# Shaping a minibinder for the organic hydroperoxide resistance regulator

The target is a bacterial organic hydroperoxide resistance transcriptional regulator.

Target sequence: MKTDERFIFLIGQARSRLFARLDQSLIDAAGITAAQARALYYLLTNDGCPTGDLSRALALDKSAATGLIDRLEDKGLVARRAVSSDRSSIGVFLTESGRNAARICLGVTKKLNDTLKEGLSREEIDVFSRVLKKIIRRVSI

Starting binder sequence: SMSLESLEELLSTLKALYDDPEMGMIAYFLFGGEPTEEAVEKMKAVLAEMMEDVKKEIEEARQ

Here is the predicted structure of the unmutated complex.
């Protein structure tokens, strides 16, 4: 074995640099961070969810999730409202602006992902995807 | 408001996401859970709705 193939190091460095570039691209296009975009993505299929659900989905503690939701609400991208006739039940809802920001961010994310594939063969892409999926399954136990 | 060119690019990108053979991984990333068939179908429904909205915006921009 002549090559150092430390997956943990390589994946960590790749993730760090990719997410830095993703943050920059999302801020430029929609004025929000990748973490904020993930909250909007979750709400696309979970609109009106309780704050606790969003906290768990983002792997944030309650304080951090509340702060993130506050910032999104300040930007007019989400709103906290009563759910149904039980006014004590508060849900987090996408606004029209939040939905528009989410679709822009999906586009930016797809475009960045396509850029990563430039110069790679179909075989290289397929092998890399299969290896990453195996790693994800192996460590999710 | 987005330009006609930007809207057309966005529509093309949303369509590519909808047709992506790796949609299960996209759903896993966005939902933070198992890439179930149900999760994929929910995301495809969202993408289809977004594409219809963008098509309407393109029509309005062309008038």
């Amino acid at each position: 074995m002549k090559t150092d193939e430390r997956f943990i190091f390589l994946i960590g460095q790749a993730r760090s640099r990719l997410f830095a570039r993703l943050d920059q691209s999302l801020i430029d296009a929609a004025g929000i961070t990748a973490a904020q975009a993930r909250a909007l993505y979750y709400l696309l299929t979970n609109d009106g969810c309780p704050t606790g659900d969003l906290s768990r989905a983002l792997a944030l503690d309650k304080s951090a999730a509340t702060g993130l939701i506050d910032r999104l609400e300040d930007k007019g991208l989400v709103a906290r409202r009563a759910v149904s006739s039980d006014r004590s039940s508060i849900g987090v809802f996408l606004t029209e602006s939040g939905r528009n920001a989410a679709r822009i961010c999906l586009g930016v994310t797809k475009k960045l992902n396509d850029t990563l594939k430039e110069g790679l063969s179909r075989e290289e892409i397929d092998v890399f995807s299969r290896v990453l999926k195996k790693i994800i399954r192996r460590v999710s136990i | 408001s987005m330009s006609l060119e930007s809207l057309e690019e966005l529509l093309s990108t949303l369509k590519a996401l909808y047709d992506d053979p790796e949609m299960g991984m996209i759903a896993y990333f966005l939902f933070g859970g198992e890439p179930t068939e149900e999760a994929v179908e929910k995301m495809k429904a969202v993408l289809a709705e977004m594409m219809e909205d963008v098509k309407k915006e393109i029509e309005e921009a062309r008038q």

All structures and binding effects here come from computation, and only experiments could confirm them.

## The binder's first and third helices

What happens with alanine in place of Leu17, a first-helix binder residue that rests against target Leu106 and Lys110?

The candidate ranks lower than its parent, the best design so far, which is replaced only when a candidate outranks it. Ala17 keeps no lasting contact with the target, probably because a methyl group cannot reach the nonpolar surface that leucine covers.

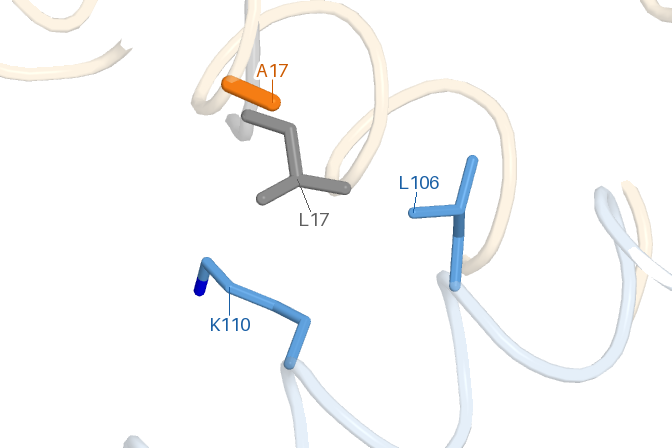
Alanine (orange) in place of binder Leu17 (gray), with target Leu106 and Lys110 in blue. Throughout, dashed lines are the polar contacts of just the one model drawn; the text counts only contacts that most of the models share.

Binder Leu10, on the same helix, lies against target Arg103. How does tryptophan in place of Leu10 fare?

It is predicted to be deleterious. The binder can no longer be placed reliably, so its new contacts are unknown. The indole ring may be too bulky for the space beside the arginine.

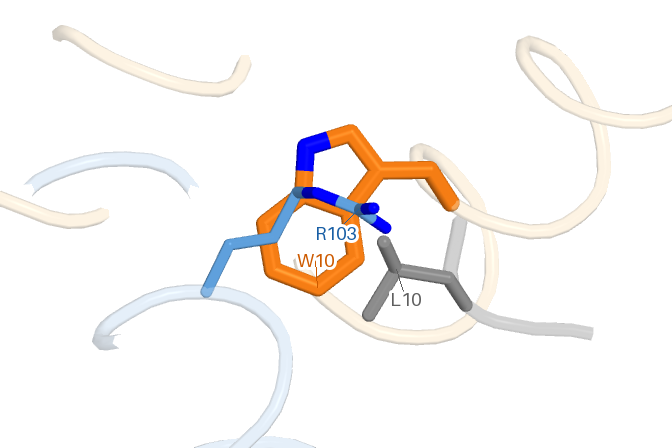
Tryptophan in place of binder Leu10, with target Arg103.

Binder Glu9 forms a salt bridge with target Lys111, Ala16 grazes target Lys110, and third-helix Val54 meets target Arg103. What follows from methionine in place of Glu9, tryptophan in place of Ala16 and leucine in place of Val54?

A large predicted loss follows, with no dependable model of the complex. Removing a charge pair and adding bulk could both contribute, but their effects cannot be separated.

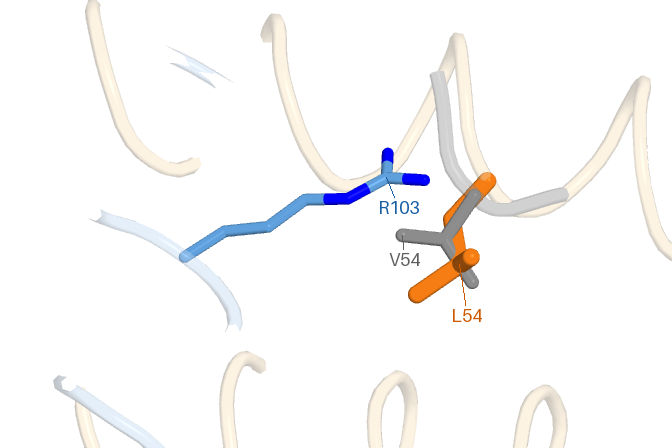
Leucine in place of binder Val54, with target Arg103.

Binder Thr13 sits against target Gly107 and Lys110, while Val46, on the third helix, touches target Leu44. What is the effect of glutamine in place of Thr13 with phenylalanine in place of Val46?

The candidate is far inferior by the score, and its position on the target is uncertain. Both side chains grow, so crowding at either site is a plausible cause.

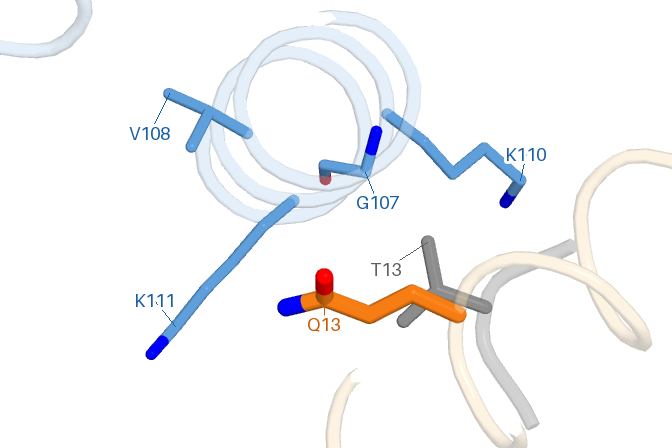
Glutamine in place of binder Thr13, with target Gly107, Val108, Lys110 and Lys111.

On the binder's third helix, Lys42 leans on target Thr45. Where does tyrosine in place of Lys42 rank?

It ranks lower than the parent. No reliable arrangement emerges to explain why, though a rigid ring may fit here less easily than a flexible lysine chain.

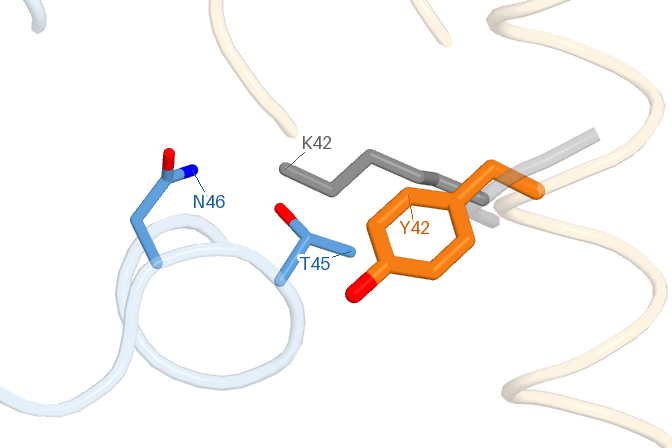
Tyrosine in place of binder Lys42, with target Thr45 and Asn46.

## Around target Arg103

Binder Val54 touches the positively charged target Arg103. What does glutamate in place of Val54 do?

It brings a predicted loss and leaves the binding geometry unresolved. A nearby opposite charge does not guarantee a salt bridge, and this position may prefer a short, branched side chain.

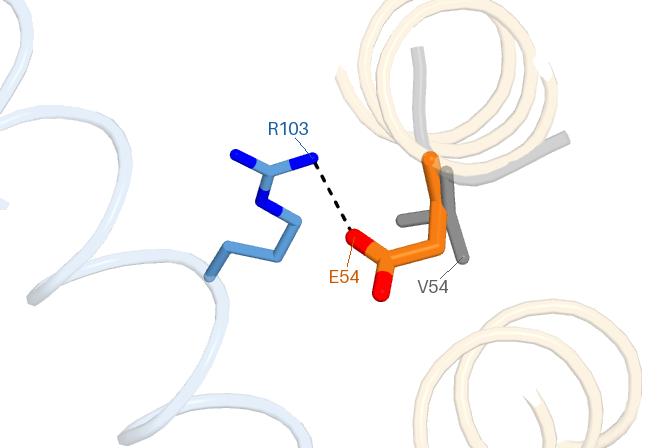
Glutamate in place of binder Val54, with target Arg103.

One helical turn away, binder Met50 spans target Leu44, Arg103 and Leu106. How does leucine in place of Met50 compare?

The mutation is predicted to be neutral and is not kept. Of the three target partners, Leu50 retains only Arg103. The contacts do not explain why this costs so little, although staying hydrophobic may help.

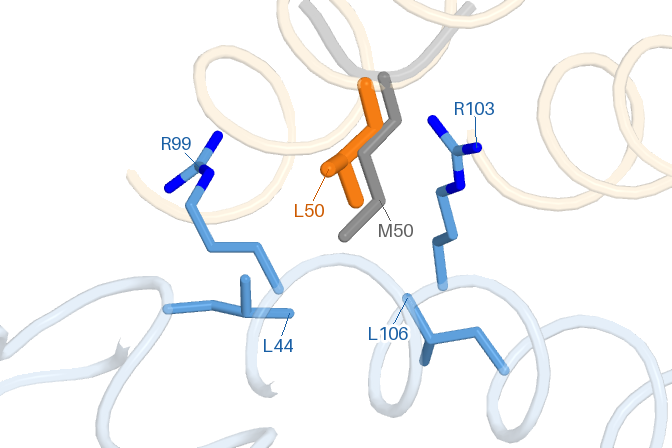
Leucine in place of binder Met50, with target Leu44, Arg99, Arg103 and Leu106.

Farther along the third helix, binder Glu57 makes a salt bridge to target Arg103. What comes of glutamine in place of Glu57?

This candidate is inferior by the score. Gln57 only brushes the arginine, and binder Glu49 loses its bridge to target Arg99, although binder Leu14 now reaches target Arg103. Since glutamine is about the size of glutamate, the missing charge is the likely cause.

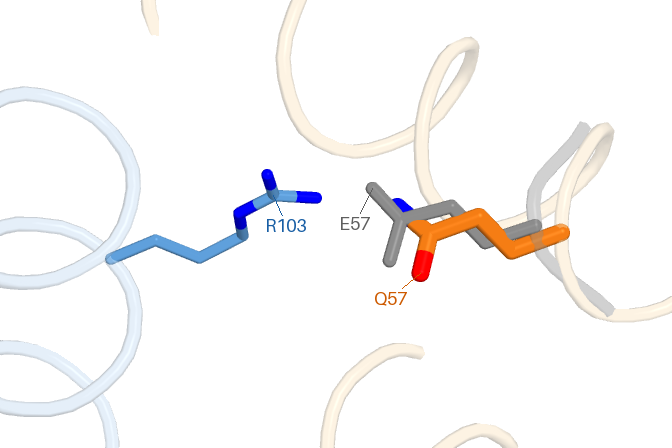
Glutamine in place of binder Glu57, with target Arg103.

## Along the target helix bearing Leu106 and Lys110

Binder Glu9 pairs with target Lys111, and binder Leu17 covers target Leu106 and Lys110. What results from glutamine in place of Glu9 and lysine in place of Leu17?

Together they are predicted to be deleterious. Gln9 scarcely reaches target Lys111, and Lys17 keeps only target Leu106. Binder Met43 gains target Thr45, but binder Leu30 and Met50 let go of target Tyr41 and Leu106, respectively. Making the binder more positive beside two target lysines is probably unfavorable.

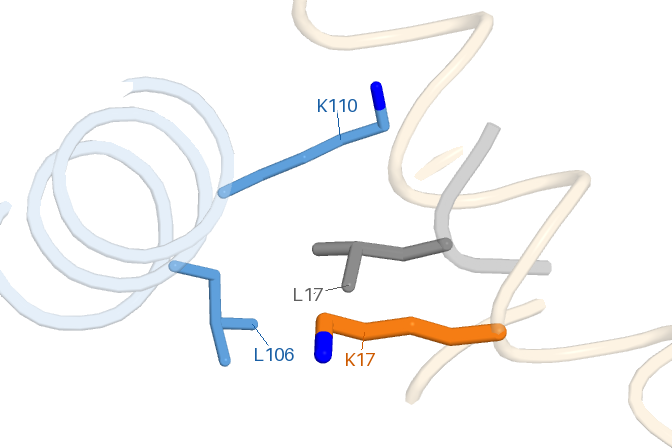
Lysine in place of binder Leu17, with target Leu106 and Lys110.

Binder Thr13, Leu17 and Val54 between them touch target Arg103, Leu106, Gly107 and Lys110. How does the design respond to asparagine in place of Thr13, aspartate in place of Leu17 and aspartate in place of Val54?

It ranks far lower, with no trustworthy placement on the target. Burying carboxylates where nonpolar groups sat is likely costly, though no single mutation can be blamed.

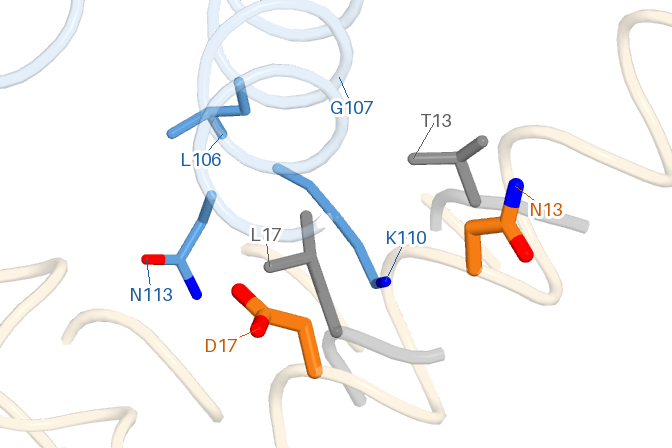
Aspartate in place of binder Leu17 and asparagine in place of Thr13, with target Leu106, Gly107, Lys110 and Asn113.

What about glutamine in place of Leu17, the binder's contact with target Leu106 and Lys110, plus tryptophan in place of Glu57, its charge partner for target Arg103?

The predicted loss is large, and the modelled complex is too uncertain to read. Each position has already proved sensitive alone, so losing a hydrophobic contact and a salt bridge together may compound the damage.

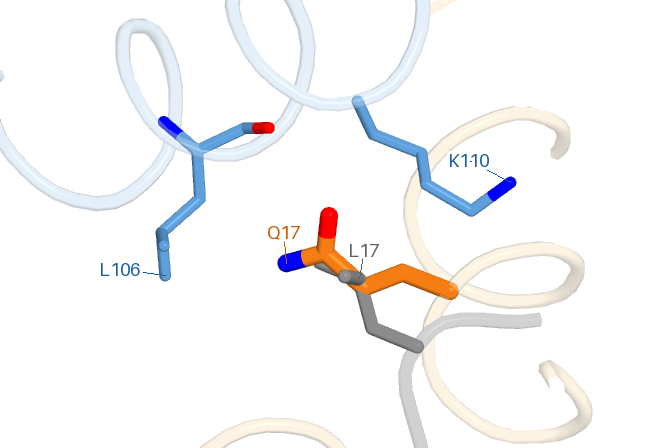
Glutamine in place of binder Leu17, with target Leu106 and Lys110.

Met23, on the binder's second helix, has no consistent contact with the target. What is the result of glutamate in place of Met23?

The candidate ranks higher and becomes the parent. Glu23 lies against target Lys110 and forms a salt bridge with target Lys117. Attraction to these lysines seems to outweigh the like charge of nearby target Asp114.

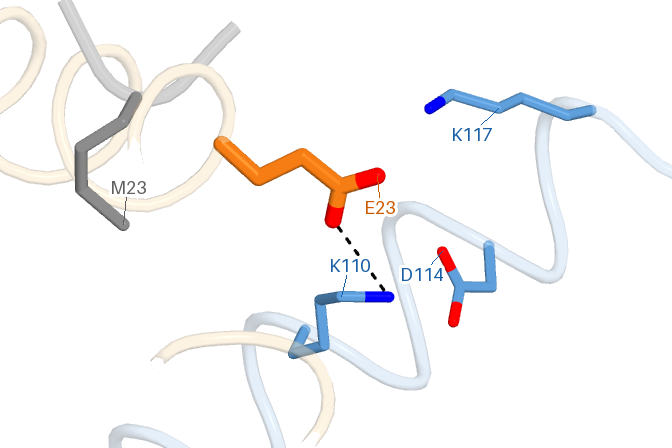
Glutamate in place of binder Met23, with target Lys110, Asp114 and Lys117.

In this parent, binder Thr13 touches target Gly107 and Lys110, and binder Met50 touches target Leu44, Arg99, Arg103 and Leu106. How do aspartate in place of Thr13 and phenylalanine in place of Met50 fare?

The pair is predicted to be beneficial, and both are carried forward. Phe50 keeps methionine's partners, while Asp13 stays against target Lys110 but sits near the like-charged target Asp114. Binder Leu14 gains target Arg103, and binder Glu23 hydrogen-bonds to target Asn113. The ring may fill its site more fully, but either mutation could account for the gain.

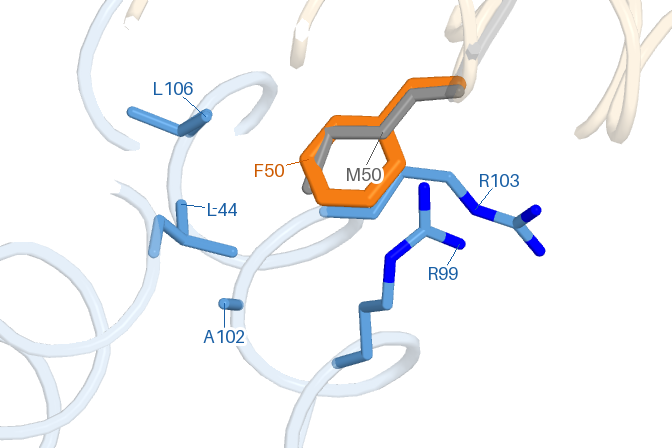
Phenylalanine in place of binder Met50, with target Leu44, Arg99, Ala102, Arg103 and Leu106.

Binder Leu17 still rests on target Leu106 and Lys110. What happens with methionine in place of Leu17?

The candidate ranks about level with the parent, so leucine stays. Met17 holds the same partners, though binder Glu23 loses its hydrogen bond to target Asn113. A nonpolar side chain of roughly leucine's size appears sufficient here.

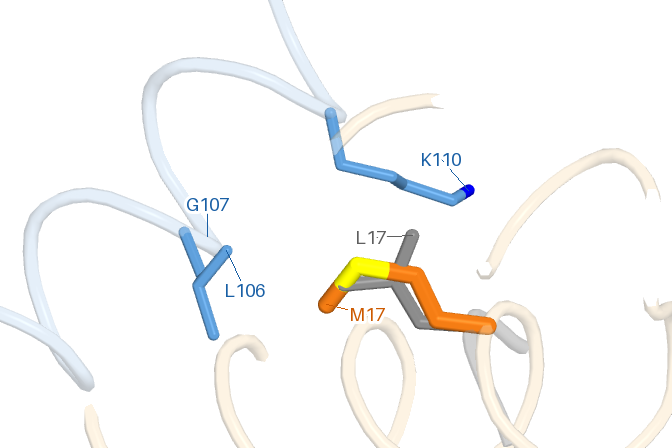
Methionine in place of binder Leu17, with target Leu106, Gly107 and Lys110.

## The binder's second helix, the following loop and their neighbors

Binder Ile26 contacts target Asn113, loop residue Gly32 skims target Arg38, and Phe50 nestles among target Leu44, Arg99, Arg103 and Leu106. What follows from glutamine in place of Ile26, aspartate in place of Gly32 and glutamine in place of Phe50?

The result is far inferior by the score. The binder shifts, Gln26 and Asp32 find no stable partners, and Gln50 keeps only target Arg103, with a hydrogen bond. Binder Ala16 takes over from Asp13 against target Lys110, binder Leu10 meets target Ile104, and binder Lys42 hydrogen-bonds to the backbone of target Thr45. These additions apparently cannot offset the lost hydrophobic contacts.

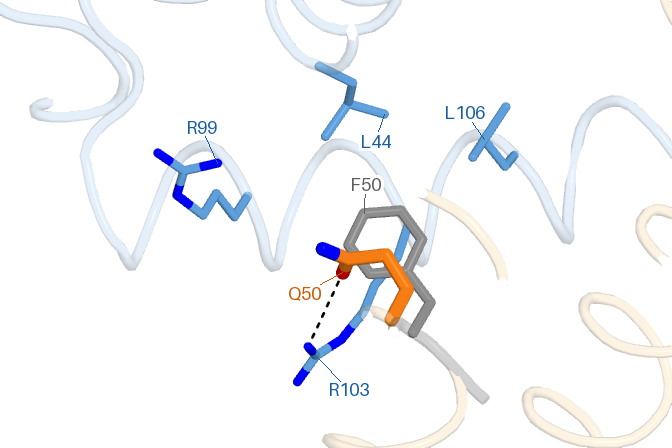
Glutamine in place of binder Phe50, with target Leu44, Arg99, Arg103 and Leu106.

Binder Ala16 grazes target Lys110, Tyr28 hydrogen-bonds to target Thr45, and Val54 lies against target Arg103. Where does a candidate rank with serine in place of Ala16, isoleucine in place of Tyr28 and threonine in place of Val54?

It is superior by the score, and all three mutations enter the parent. Ser16 remains a marginal contact, Ile28 has no regular partner, and Thr54 hydrogen-bonds to target Arg103. The binder repositions, taking its Glu23 and Ile26 off target Asn113, and Glu23 away from target Asp114. Threonine's hydroxyl on a valine-like shape may help, as may reduced repulsion, but neither effect is isolated.

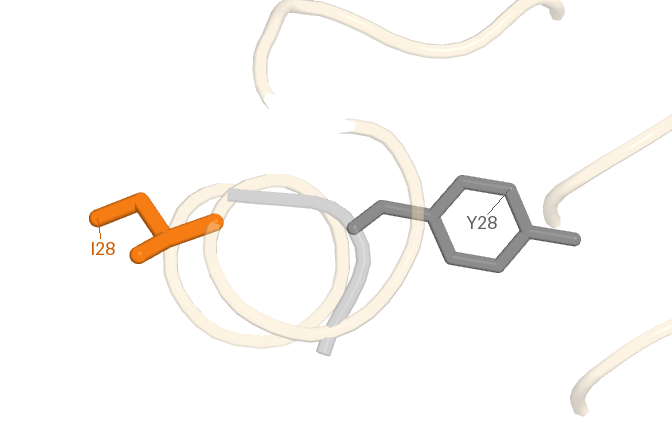
Isoleucine in place of binder Tyr28, with the old binder overlaid on the new pose and no target residue near enough to draw.

Binder Leu30 touches target Tyr41, Glu49 bridges to target Arg99, and Phe50 contacts target Leu44, Arg99, Arg103 and Leu106. What is the effect of valine in place of Leu30, glutamine in place of Glu49 and glutamate in place of Phe50?

The combination is predicted to be strongly deleterious. Val30 switches to target Arg38, Gln49 hardly reaches target Arg99, and binder Asp13 gains target Gly107. Glu50 takes over the salt bridge but gives up both target leucines, suggesting that charge pairing may not replace nonpolar coverage. The other mutations may share the blame.

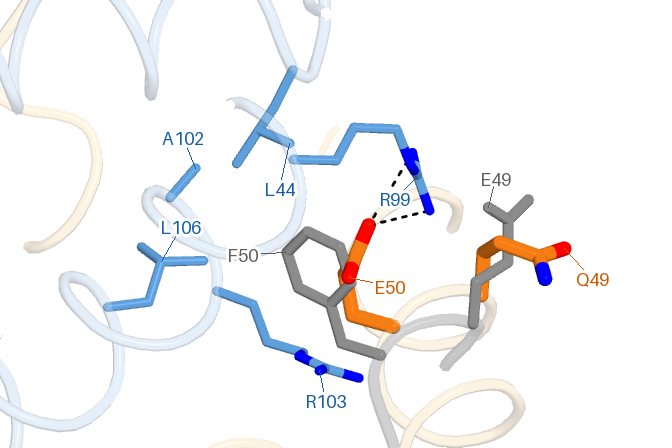
Glutamate in place of binder Phe50 and glutamine in place of Glu49, with target Leu44, Arg99, Ala102, Arg103 and Leu106.

Gly33, in the loop after the binder's second helix, makes no sustained target contact. What does valine in place of Gly33 do?

It yields a predicted gain and is kept. Val33 settles against target Tyr42, binder Leu30 reaches target Leu106, and binder Phe31 gains target Leu44 and Leu106. Binder Phe29 and Met43 release target Thr109 and Thr45, respectively. The added side chain probably extends the hydrophobic interface and helps seat its neighbors.

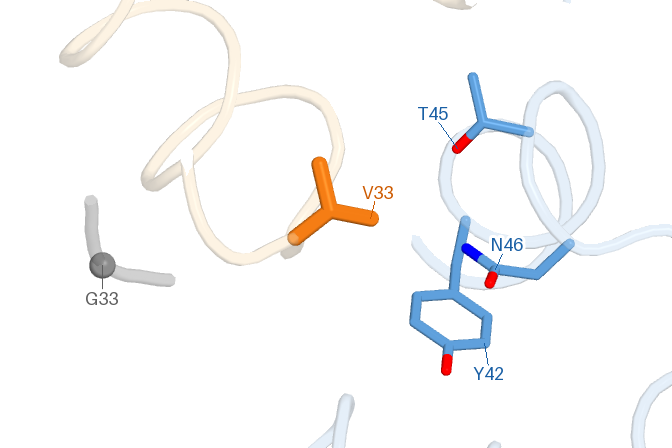
Valine in place of binder Gly33, with the old binder overlaid on the new pose, beside target Tyr42, Thr45 and Asn46.

## The whole interface

The candidate with Val33 is the best overall, ranking far higher than the start with a confidently predicted interface. It also carries Asp13, Ser16, Glu23, Ile28, Phe50 and Thr54.

Final binder sequence: SMSLESLEELLSDLKSLYDDPEEGMIAIFLFGVEPTEEAVEKMKAVLAEFMEDTKKEIEEARQ

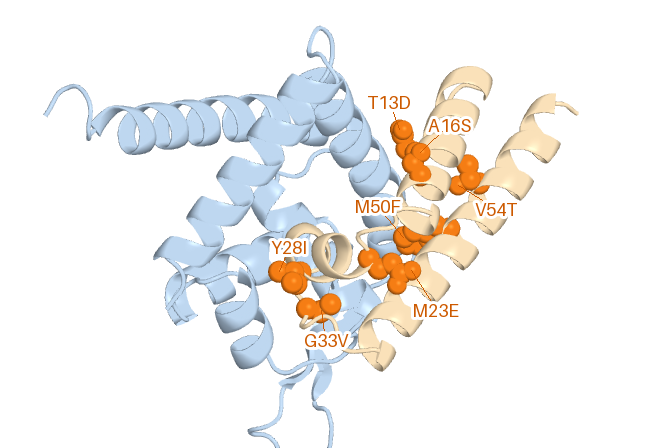
The final complex, with the target pale blue, the binder pale orange and the side chains that differ from the start as orange spheres.

The predictions favor a hydrophobic center over target Leu44 and Leu106. On the binder, that means leucine or methionine at position 17 and a sizeable nonpolar residue such as phenylalanine at 50. Binder Leu30, Phe31, Val33 and Val46 extend the coverage across target Tyr41, Tyr42 and Leu44.

Around that center, they favor acidic partners for the target's basic residues: binder Glu9, Glu49 and Glu57 pair with target Lys111, Arg99 and Arg103, respectively, though only Glu57 is tested alone. Binder Glu23 is a predicted gain when introduced, but is not among the final design's main contacts. Position 54 appears to suit a compact valine or threonine.

The predictions argue against shrinking binder Leu17, neutralizing Glu57, or placing tryptophan at 10, tyrosine at 42 or glutamate at 54. Polar or charged residues at 17 and 50 also look best avoided, although that evidence comes only from combined mutations.